# Nanobody substitutions against a cytochrome b5 reductase domain

The target is the FAD-binding FR-type domain of NADH-cytochrome b5 reductase 1 from Dictyostelium discoideum. Its binding site combines strand residues with a short helical stretch and the adjoining loop.

Target sequence: QEYRKFQLKEKFIVNHNTRIFRFALPNEDDILGLPIGQHISLRAVVGGKEVYRPYTPISSDEERGYFDLLIKVYEKGAMSGYVDNMFIGDSIEVKGPKGKFNYQ

Starting nanobody (VHH): EVQLVESGGGLVKPGGSLRLSCAASGFAVGDNTMAWFRQAPGKEREFVSAIKADGTTYYADSVKGRFTISRDNAKNSLYLQMNSLRAEDTAVYYCAAKIDEPYRGGLYRVKDYWGQGTLVTVSS

Co-folded model of the target and the binder:
């Protein structure tokens, strides 16, 4: 069970508190390959404590080279705030089911 | 054209103070998230501080209580007051901005802009 780093590639504003965060896969032709009904888990250190949160990507396997997370940013949400403060090129740790990603 | 120009770096002794400035053009400082980052030789770029459009401020734990971020919307400038400086604060300091740009489908895309940096050296 291993977390891997993915770089923030793009960030889109949906409304006042909701963002789409686009993370790069290793190769531009890759797909995430996440089985239907499963989620990924993010890990970050916020205020000296490890924070873990599950997310289901909104992107499909027709979208190559990245995966997208739709995240509502809460005023005191640890993970959502951390991700919202990332700059392009910053990385976050992500784990898929069983700690693996199947790039295709 | 968006431009960010940092100034105010220099040589200072431990315990001293410096005030960095970032003059911005091509966008309004008060309407956007502004930040300071730093990079010491051989190390990755490190977050220092940010101020959001609504005035909310954030600081890295390593600088809390010593550094203060502020802005002057009339001068379109960002500032970093650095007090109680330590040798480990030695780095090139960068001004950064997160700017929302129109994108397809009625969305906005966030784009990050960076200045060229100003060197701060804290040494006896």
């Amino acid at each position: 069970q291993e977390y891997r780093k993915f770089q923030l590639k793009e960030k889109f504003i949906v409304n006042h508190n909701t963002r789409i965060f686009r993370f790069a896969l290793p190769n531009e032709d890759d797909i995430l390959g996440l089985p239907i009904g499963q989620h990924i888990s993010l890990r970050a250190v916020v205020g000296g404590k490890e924070v873990y949160r599950p997310y289901t990507p909104i992107s499909s396997d027709e979208e190559r080279g990245y995966f997208d997370l739709l995240i509502k940013v809460y005023e005191k949400g640890a993970m959502s705030g951390y991700v919202d403060n990332m700059f392009i090129g910053d990385s976050i740790e992500v784990k898929g089911p069983k700690g693996k990603f199947n790039y295709q | 054209e968006v431009q960010l120009v940092e100034s105010g770096g220099g040589l200072v002794k431990p315990g001293g103070s410096l005030r960095l400035s970032c003059a911005a053009s091509g966008f309004a400082v008060g309407d956007n998230t502004m930040a300071w980052f730093r990079q010491a030789p051989g190390k990755e770029r490190e977050f220092v501080s940010a101020i959001k459009a609504d005035g909310t401020t954030y600081y890295a734990d390593s600088v809390k209580g010593r550094f203060t971020i502020s802005r002057d919307n009339a001068k379109n400038s960002l500032y970093l007051q650095m007090n109680s400086l330590r040798a480990e604060d030695t780095a090139v300091y960068y001004c950064a901005a997160k700017i929302d740009e129109p994108y397809r489908g009625g969305l906005y895309r966030v784009k990050d802009y960076w200045g060229q940096g100003t060197l701060v050296t804290v040494s006896s």

The site comprises target strand residues E10 to V14 and I20, helical D84 and N85, and loop residues M86, F87 and I88. Numbering is sequential along each chain, and residues belong to the binder unless marked as the target's.

The structures are modelled, so every binding effect is a prediction, not a measurement. Each variant makes one substitution in the template, the best design so far, and is compared with it.

## V110→K

Q: V110 in CDR3 packs against target K11 and I13 and shares a backbone hydrogen bond with that lysine. After V110→K, how well does the nanobody bind?

A: Probably far less well, and no reliable pose emerges. A positive charge beside target K11 is likely repelled.

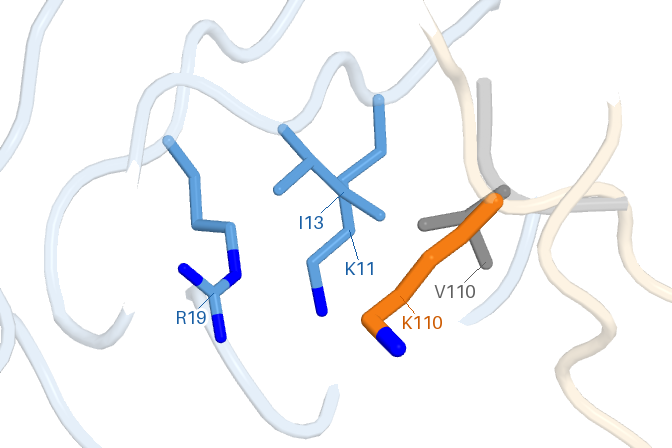
V110→K, with the old side chain gray, the new one orange, and target K11, I13 and R19 blue. Throughout, dashed lines are the polar contacts of just the one model drawn; some don't hold up in repeat predictions, and the text doesn't count them.

## D100→L

Q: D100 in CDR3 only grazes target I13. What's the verdict on D100→L?

A: Neutral, with predicted binding about the same. Leucine rests against target I13 to no evident benefit, so the template stays.

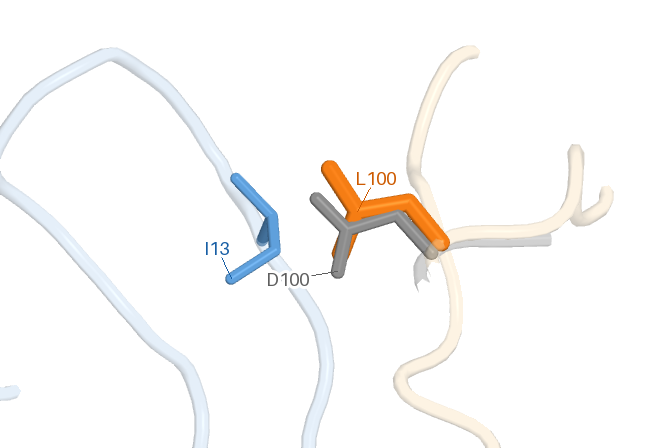
D100→L with target I13.

## Y58→L

Q: Y58 in CDR2 makes marginal contact with target N85. Is Y58→L harmful or helpful?

A: Helpful, the prediction suggests, and L58 joins the template. Leucine's contact is just as marginal, and K52 loses its salt bridge to target D84, so the contacts leave the gain unexplained.

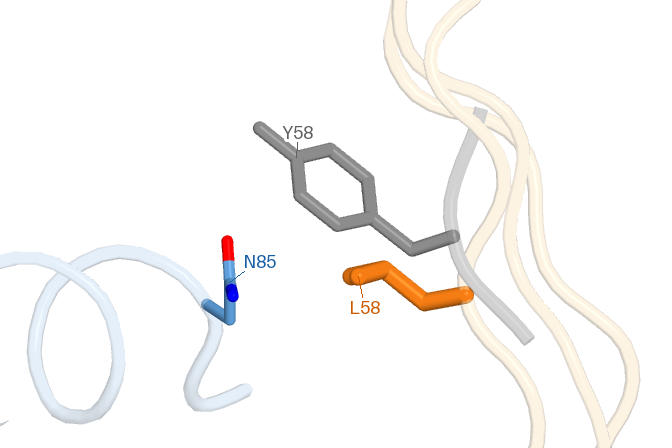
Y58→L with target N85.

## L107→Y

Q: L107 in CDR3 sits against target V14. What's the likely effect of L107→Y?

A: Likely a large loss in binding. No convincing complex is modelled, perhaps because the ring is too bulky for the space leucine fills.

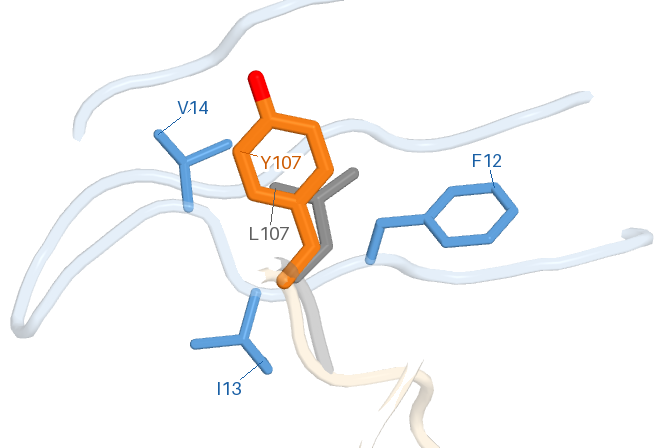
L107→Y with target F12, I13 and V14.

## D112→L

Q: D112 in CDR3 lies against target F87 and I88 and hydrogen-bonds to the latter's backbone. How well does the nanobody bind after D112→L?

A: Probably less well. Leucine only skims both residues, and K98 loses its bond to the target M86 backbone, although F47 gains contact with target F87. Leucine's inability to replace aspartate's hydrogen bond may be the cause.

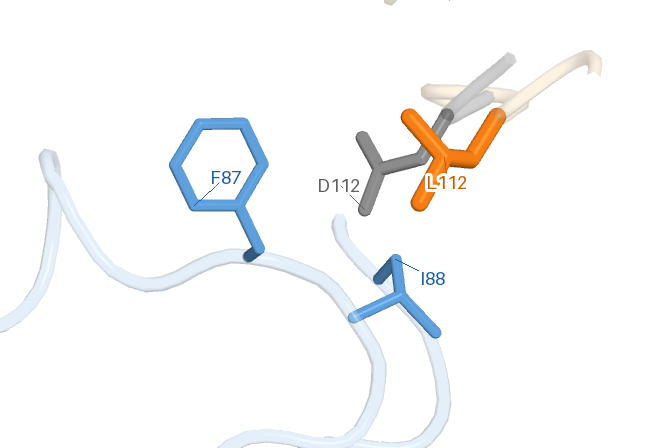
D112→L with target F87 and I88.

## Y103→N

Q: Y103 in CDR3 leans on target F12. What's the verdict on Y103→N?

A: Unfavourable, with much weaker predicted binding and no dependable pose. Small, polar asparagine presumably cannot replace the packing between two aromatic rings.

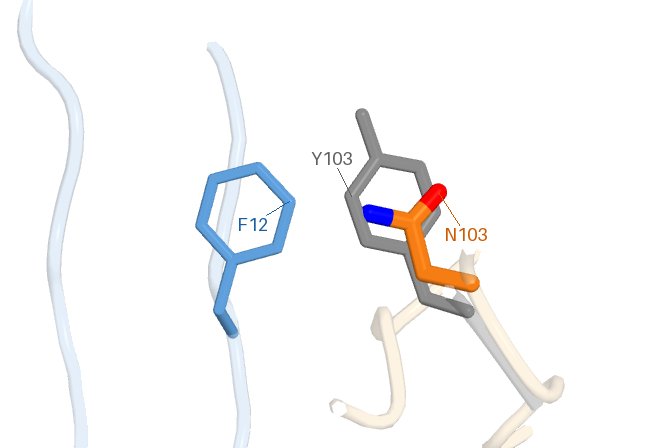
Y103→N with target F12.

## V110→D

Q: V110 pairs with the backbone of target K11 and contacts target K11 and I13. Is V110→D harmful or helpful?

A: Very harmful, by prediction, leaving the bound position uncertain. Since both charges fare badly, this spot seems to need a nonpolar side chain, and valine's branched shape also suits strand pairing.

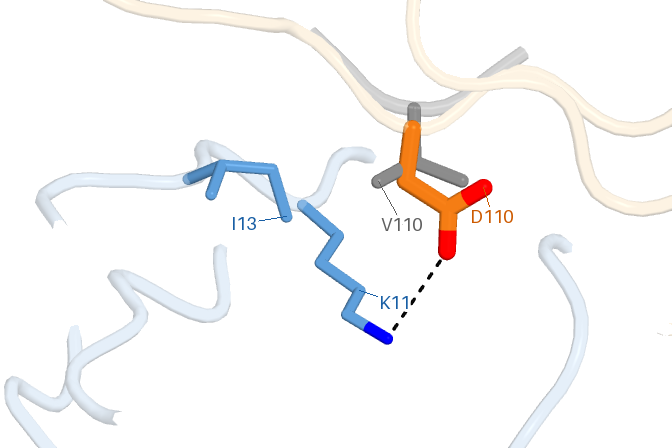
V110→D with target K11 and I13.

## D100→A

Q: D100 still just brushes target I13. What's the likely effect of D100→A?

A: Likely a gain in binding, and A100 is carried forward. Alanine also just brushes target I13, while Y108 stops packing there. Removing the charge cannot be the whole reason, since leucine does that without a gain, and the contacts offer no explanation.

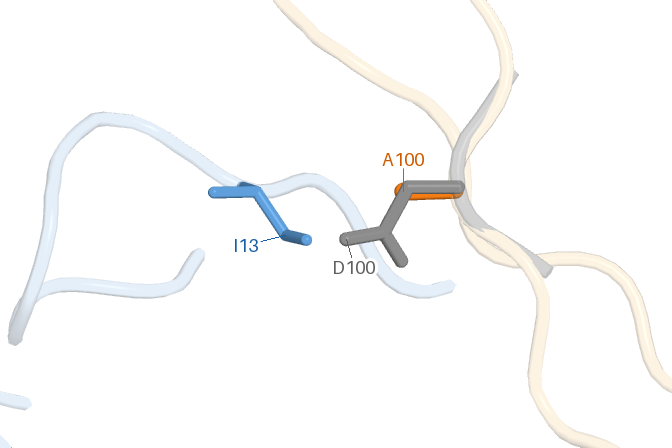
D100→A with target I13.

## R109→M

Q: R109 in CDR3 forms a salt bridge with target E10 and lies against target F12. After R109→M, how well does the nanobody bind?

A: Probably about as well, so the template keeps arginine. Methionine gives up the salt bridge but still meets target F12, and Y108 regains its packing on target I13. The charge pair appears dispensable.

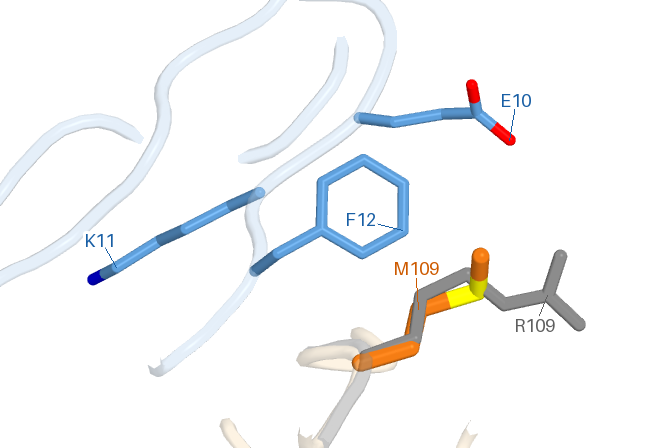
R109→M with target E10, K11 and F12.

## D112→K

Q: D112 contacts target F87 and I88, with a hydrogen bond to the loop's backbone. What's the verdict on D112→K?

A: Strongly unfavourable: predicted binding falls sharply, with no trustworthy pose. Aspartate probably accepts its bond from a backbone NH, which lysine's side chain cannot do.

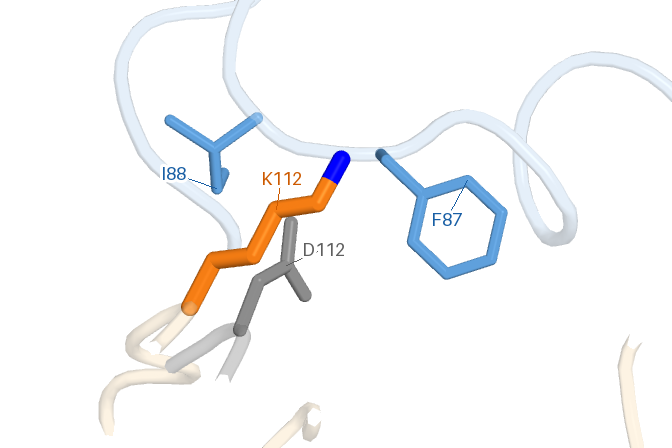
D112→K with target F87 and I88.

## A96→Q

Q: In this template, A96 in CDR3 hardly reaches target F87. Is A96→Q harmful or helpful?

A: Very harmful, as modelled. Glutamine does pack against target F87, but D112 no longer does, and K98 loses both its bond to the target M86 backbone and its proximity to target K11. The larger side chain seems to displace its neighbours.

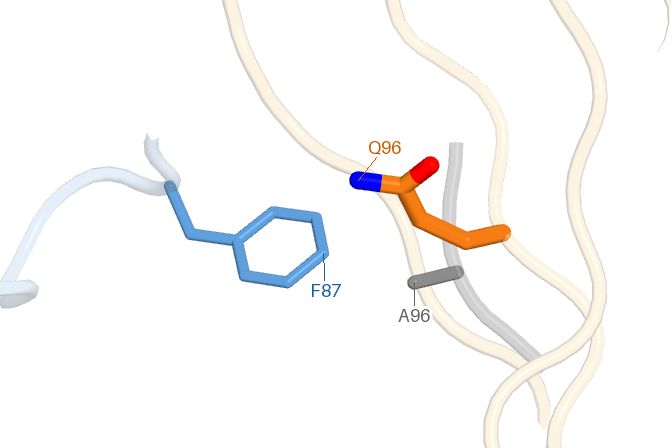
A96→Q with target F87.

## Y103→P

Q: Y103 sets its ring against target F12. What's the likely effect of Y103→P?

A: Likely a loss in binding. Proline makes no lasting target contact, although R45 gains a salt bridge to target D90 and Y108 packs against target I13. As with asparagine, losing the ring is the plausible cost.

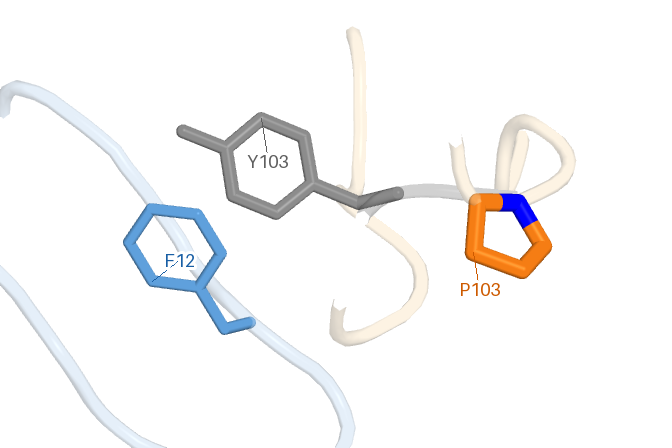
Y103→P with target F12.

## Y108→Q

Q: Y108 in CDR3 currently holds target I13 only through a hydrogen bond between backbones. How well does the nanobody bind after Y108→Q?

A: Probably about as well, and the template is unchanged. Glutamine keeps the bond, which should depend little on the side chain.

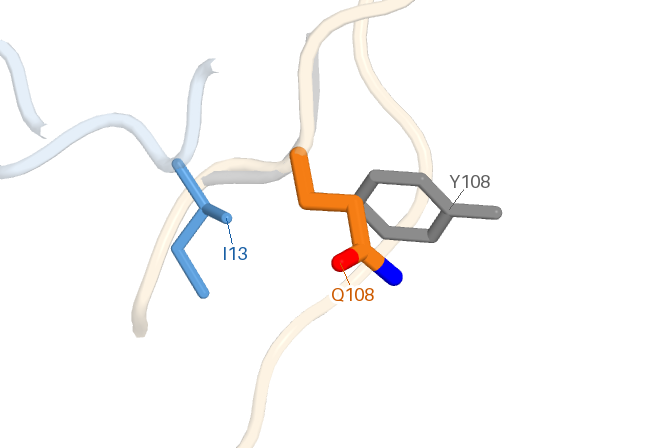
Y108→Q with target I13.

## D112→L alongside A100

Q: With A100 now in the template, D112 still touches target F87 and I88 and bonds to the latter's backbone. What's the verdict on D112→L here?

A: Unfavourable again, with weaker binding expected. L112, F47 and A50 all pack against target F87, but this apparently fails to repay the lost hydrogen bond and packing with target I88.

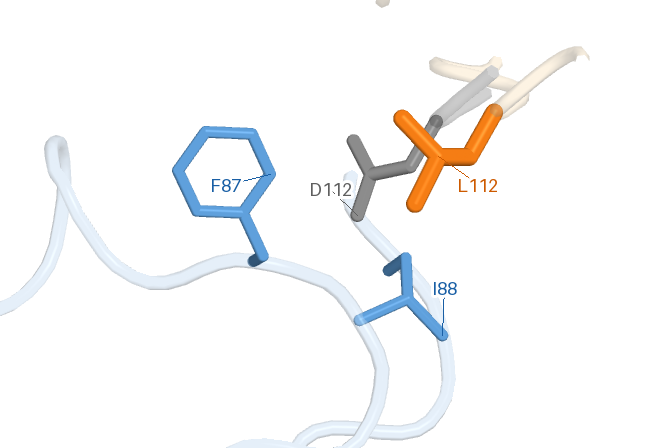
D112→L with target F87 and I88.

## K52→Y

Q: K52 in CDR2 now hydrogen-bonds to target N85. Is K52→Y harmful or helpful?

A: Very harmful, according to the prediction. Tyrosine loses the bond and scarcely meets target N85. A flexible, positive side chain may suit this polar patch, next to acidic target D84, better than a rigid ring.

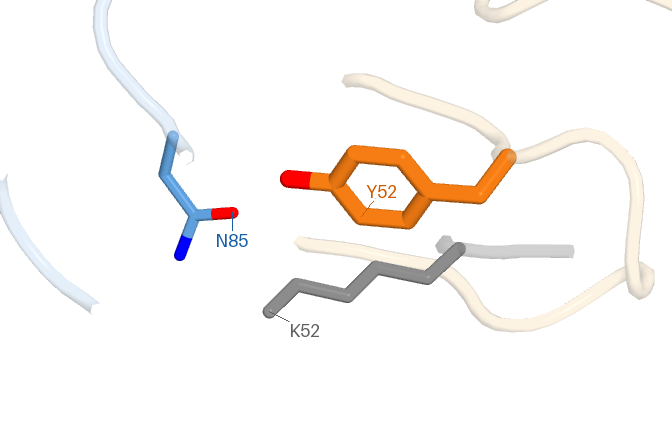
K52→Y with target N85.

## R109→K

Q: R109 pairs its charge with target E10 and rests on target F12. What's the likely effect of R109→K?

A: Likely no real change, so arginine stays. Lysine keeps the salt bridge and packs against both residues. Together with methionine, it suggests that a long side chain reaching target F12 is enough.

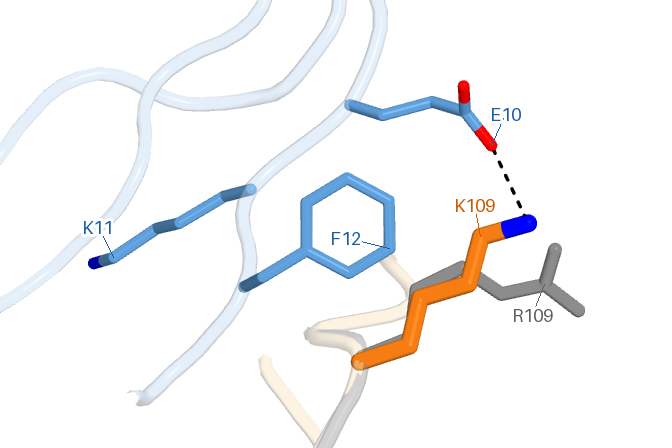
R109→K with target E10, K11 and F12.

## D112→E

Q: D112 sits against target F87 and I88, bonded to the loop's backbone. After D112→E, how well does the nanobody bind?

A: Probably better than before, and E112 enters the template. Glutamate makes the same contacts, so they alone do not explain the gain. It keeps the carboxylate that leucine and lysine lack, and its extra length may ease the hydrogen bond's geometry.

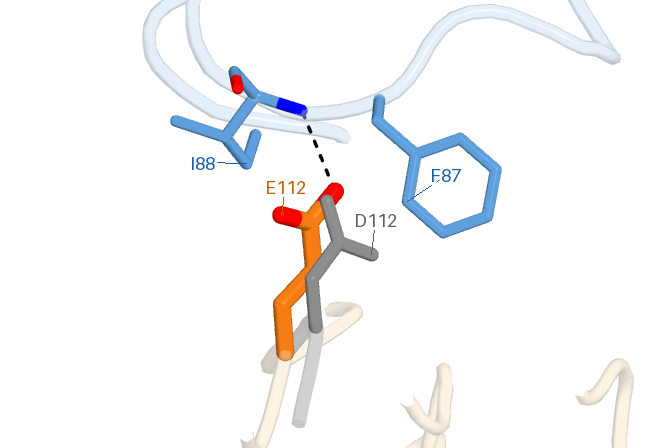
D112→E with target F87 and I88.

## Y108→E

Q: In this template, Y108 both packs against target I13 and pairs with its backbone. What's the verdict on Y108→E?

A: Neutral: computed binding hardly moves, and tyrosine stays. Glutamate loses the packing but keeps the backbone bond, again suggesting that the side chain matters little.

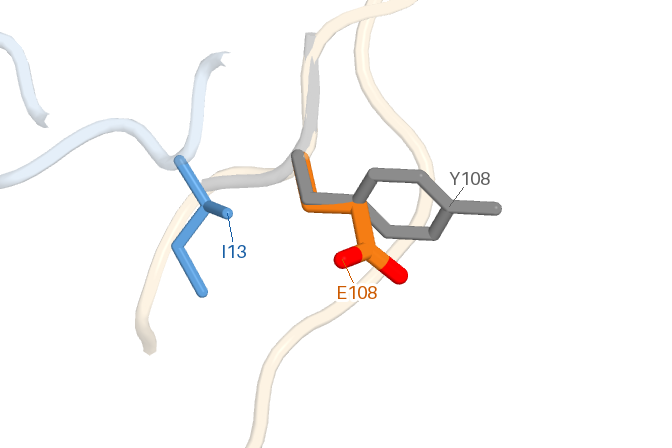
Y108→E with target I13.

## K98→M

Q: K98 in CDR3 touches target F87 and bonds to the target M86 backbone, but lies near the like charge of target K11. Is K98→M harmful or helpful?

A: Neither, by prediction, so lysine stays. Methionine keeps contact with target F87, while E112 loses it. Relief from repulsion may offset that loss and the missing hydrogen bond.

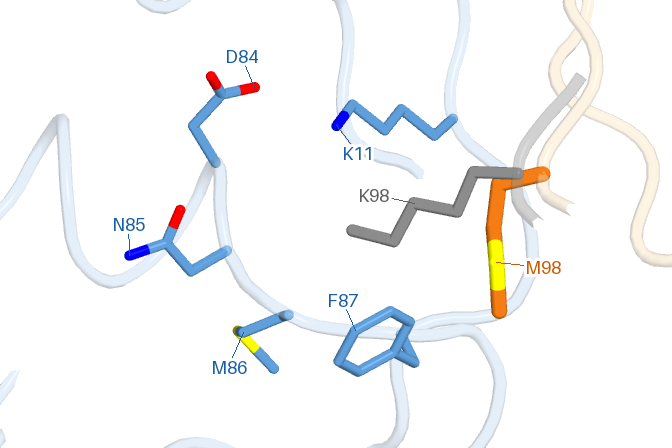
K98→M with target K11, D84, N85, M86 and F87.

## The final design

The best variant carries Y58→L, D100→A and D112→E. It is predicted to bind far better than the start, with a confidently modelled interface.

Final sequence: EVQLVESGGGLVKPGGSLRLSCAASGFAVGDNTMAWFRQAPGKEREFVSAIKADGTTLYADSVKGRFTISRDNAKNSLYLQMNSLRAEDTAVYYCAAKIAEPYRGGLYRVKEYWGQGTLVTVSS

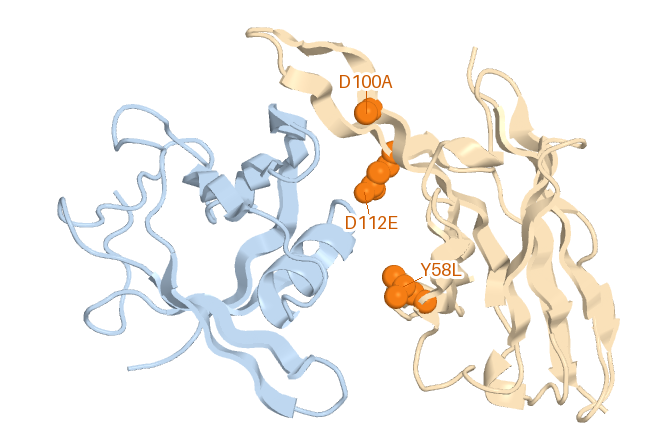
The final complex, with the target pale blue, the binder pale orange and side chains that differ from the start as orange spheres.

## What this target wants

Along the target strand, the predictions favour CDR3 backbone pairing at 108 and 110, supported by well-fitted hydrophobic side chains: V110 against target K11 and I13, L107 against target V14, and aromatic Y103 against target F12. Positions 108 and 109 tolerate the substitutions tried.

At the loop, A35, F37, F47, K98 and E112 surround target F87. The predictions favour an acid at 112, preferably glutamate, to bond with the target I88 backbone, while either lysine or methionine serves at 98. They also favour K52 bonding to target N85 and, for less clear reasons, L58 and A100.

They disfavour charge at 110, added bulk at 96 or 107, tyrosine at 52, and removal of the ring at 103 or the carboxylate at 112.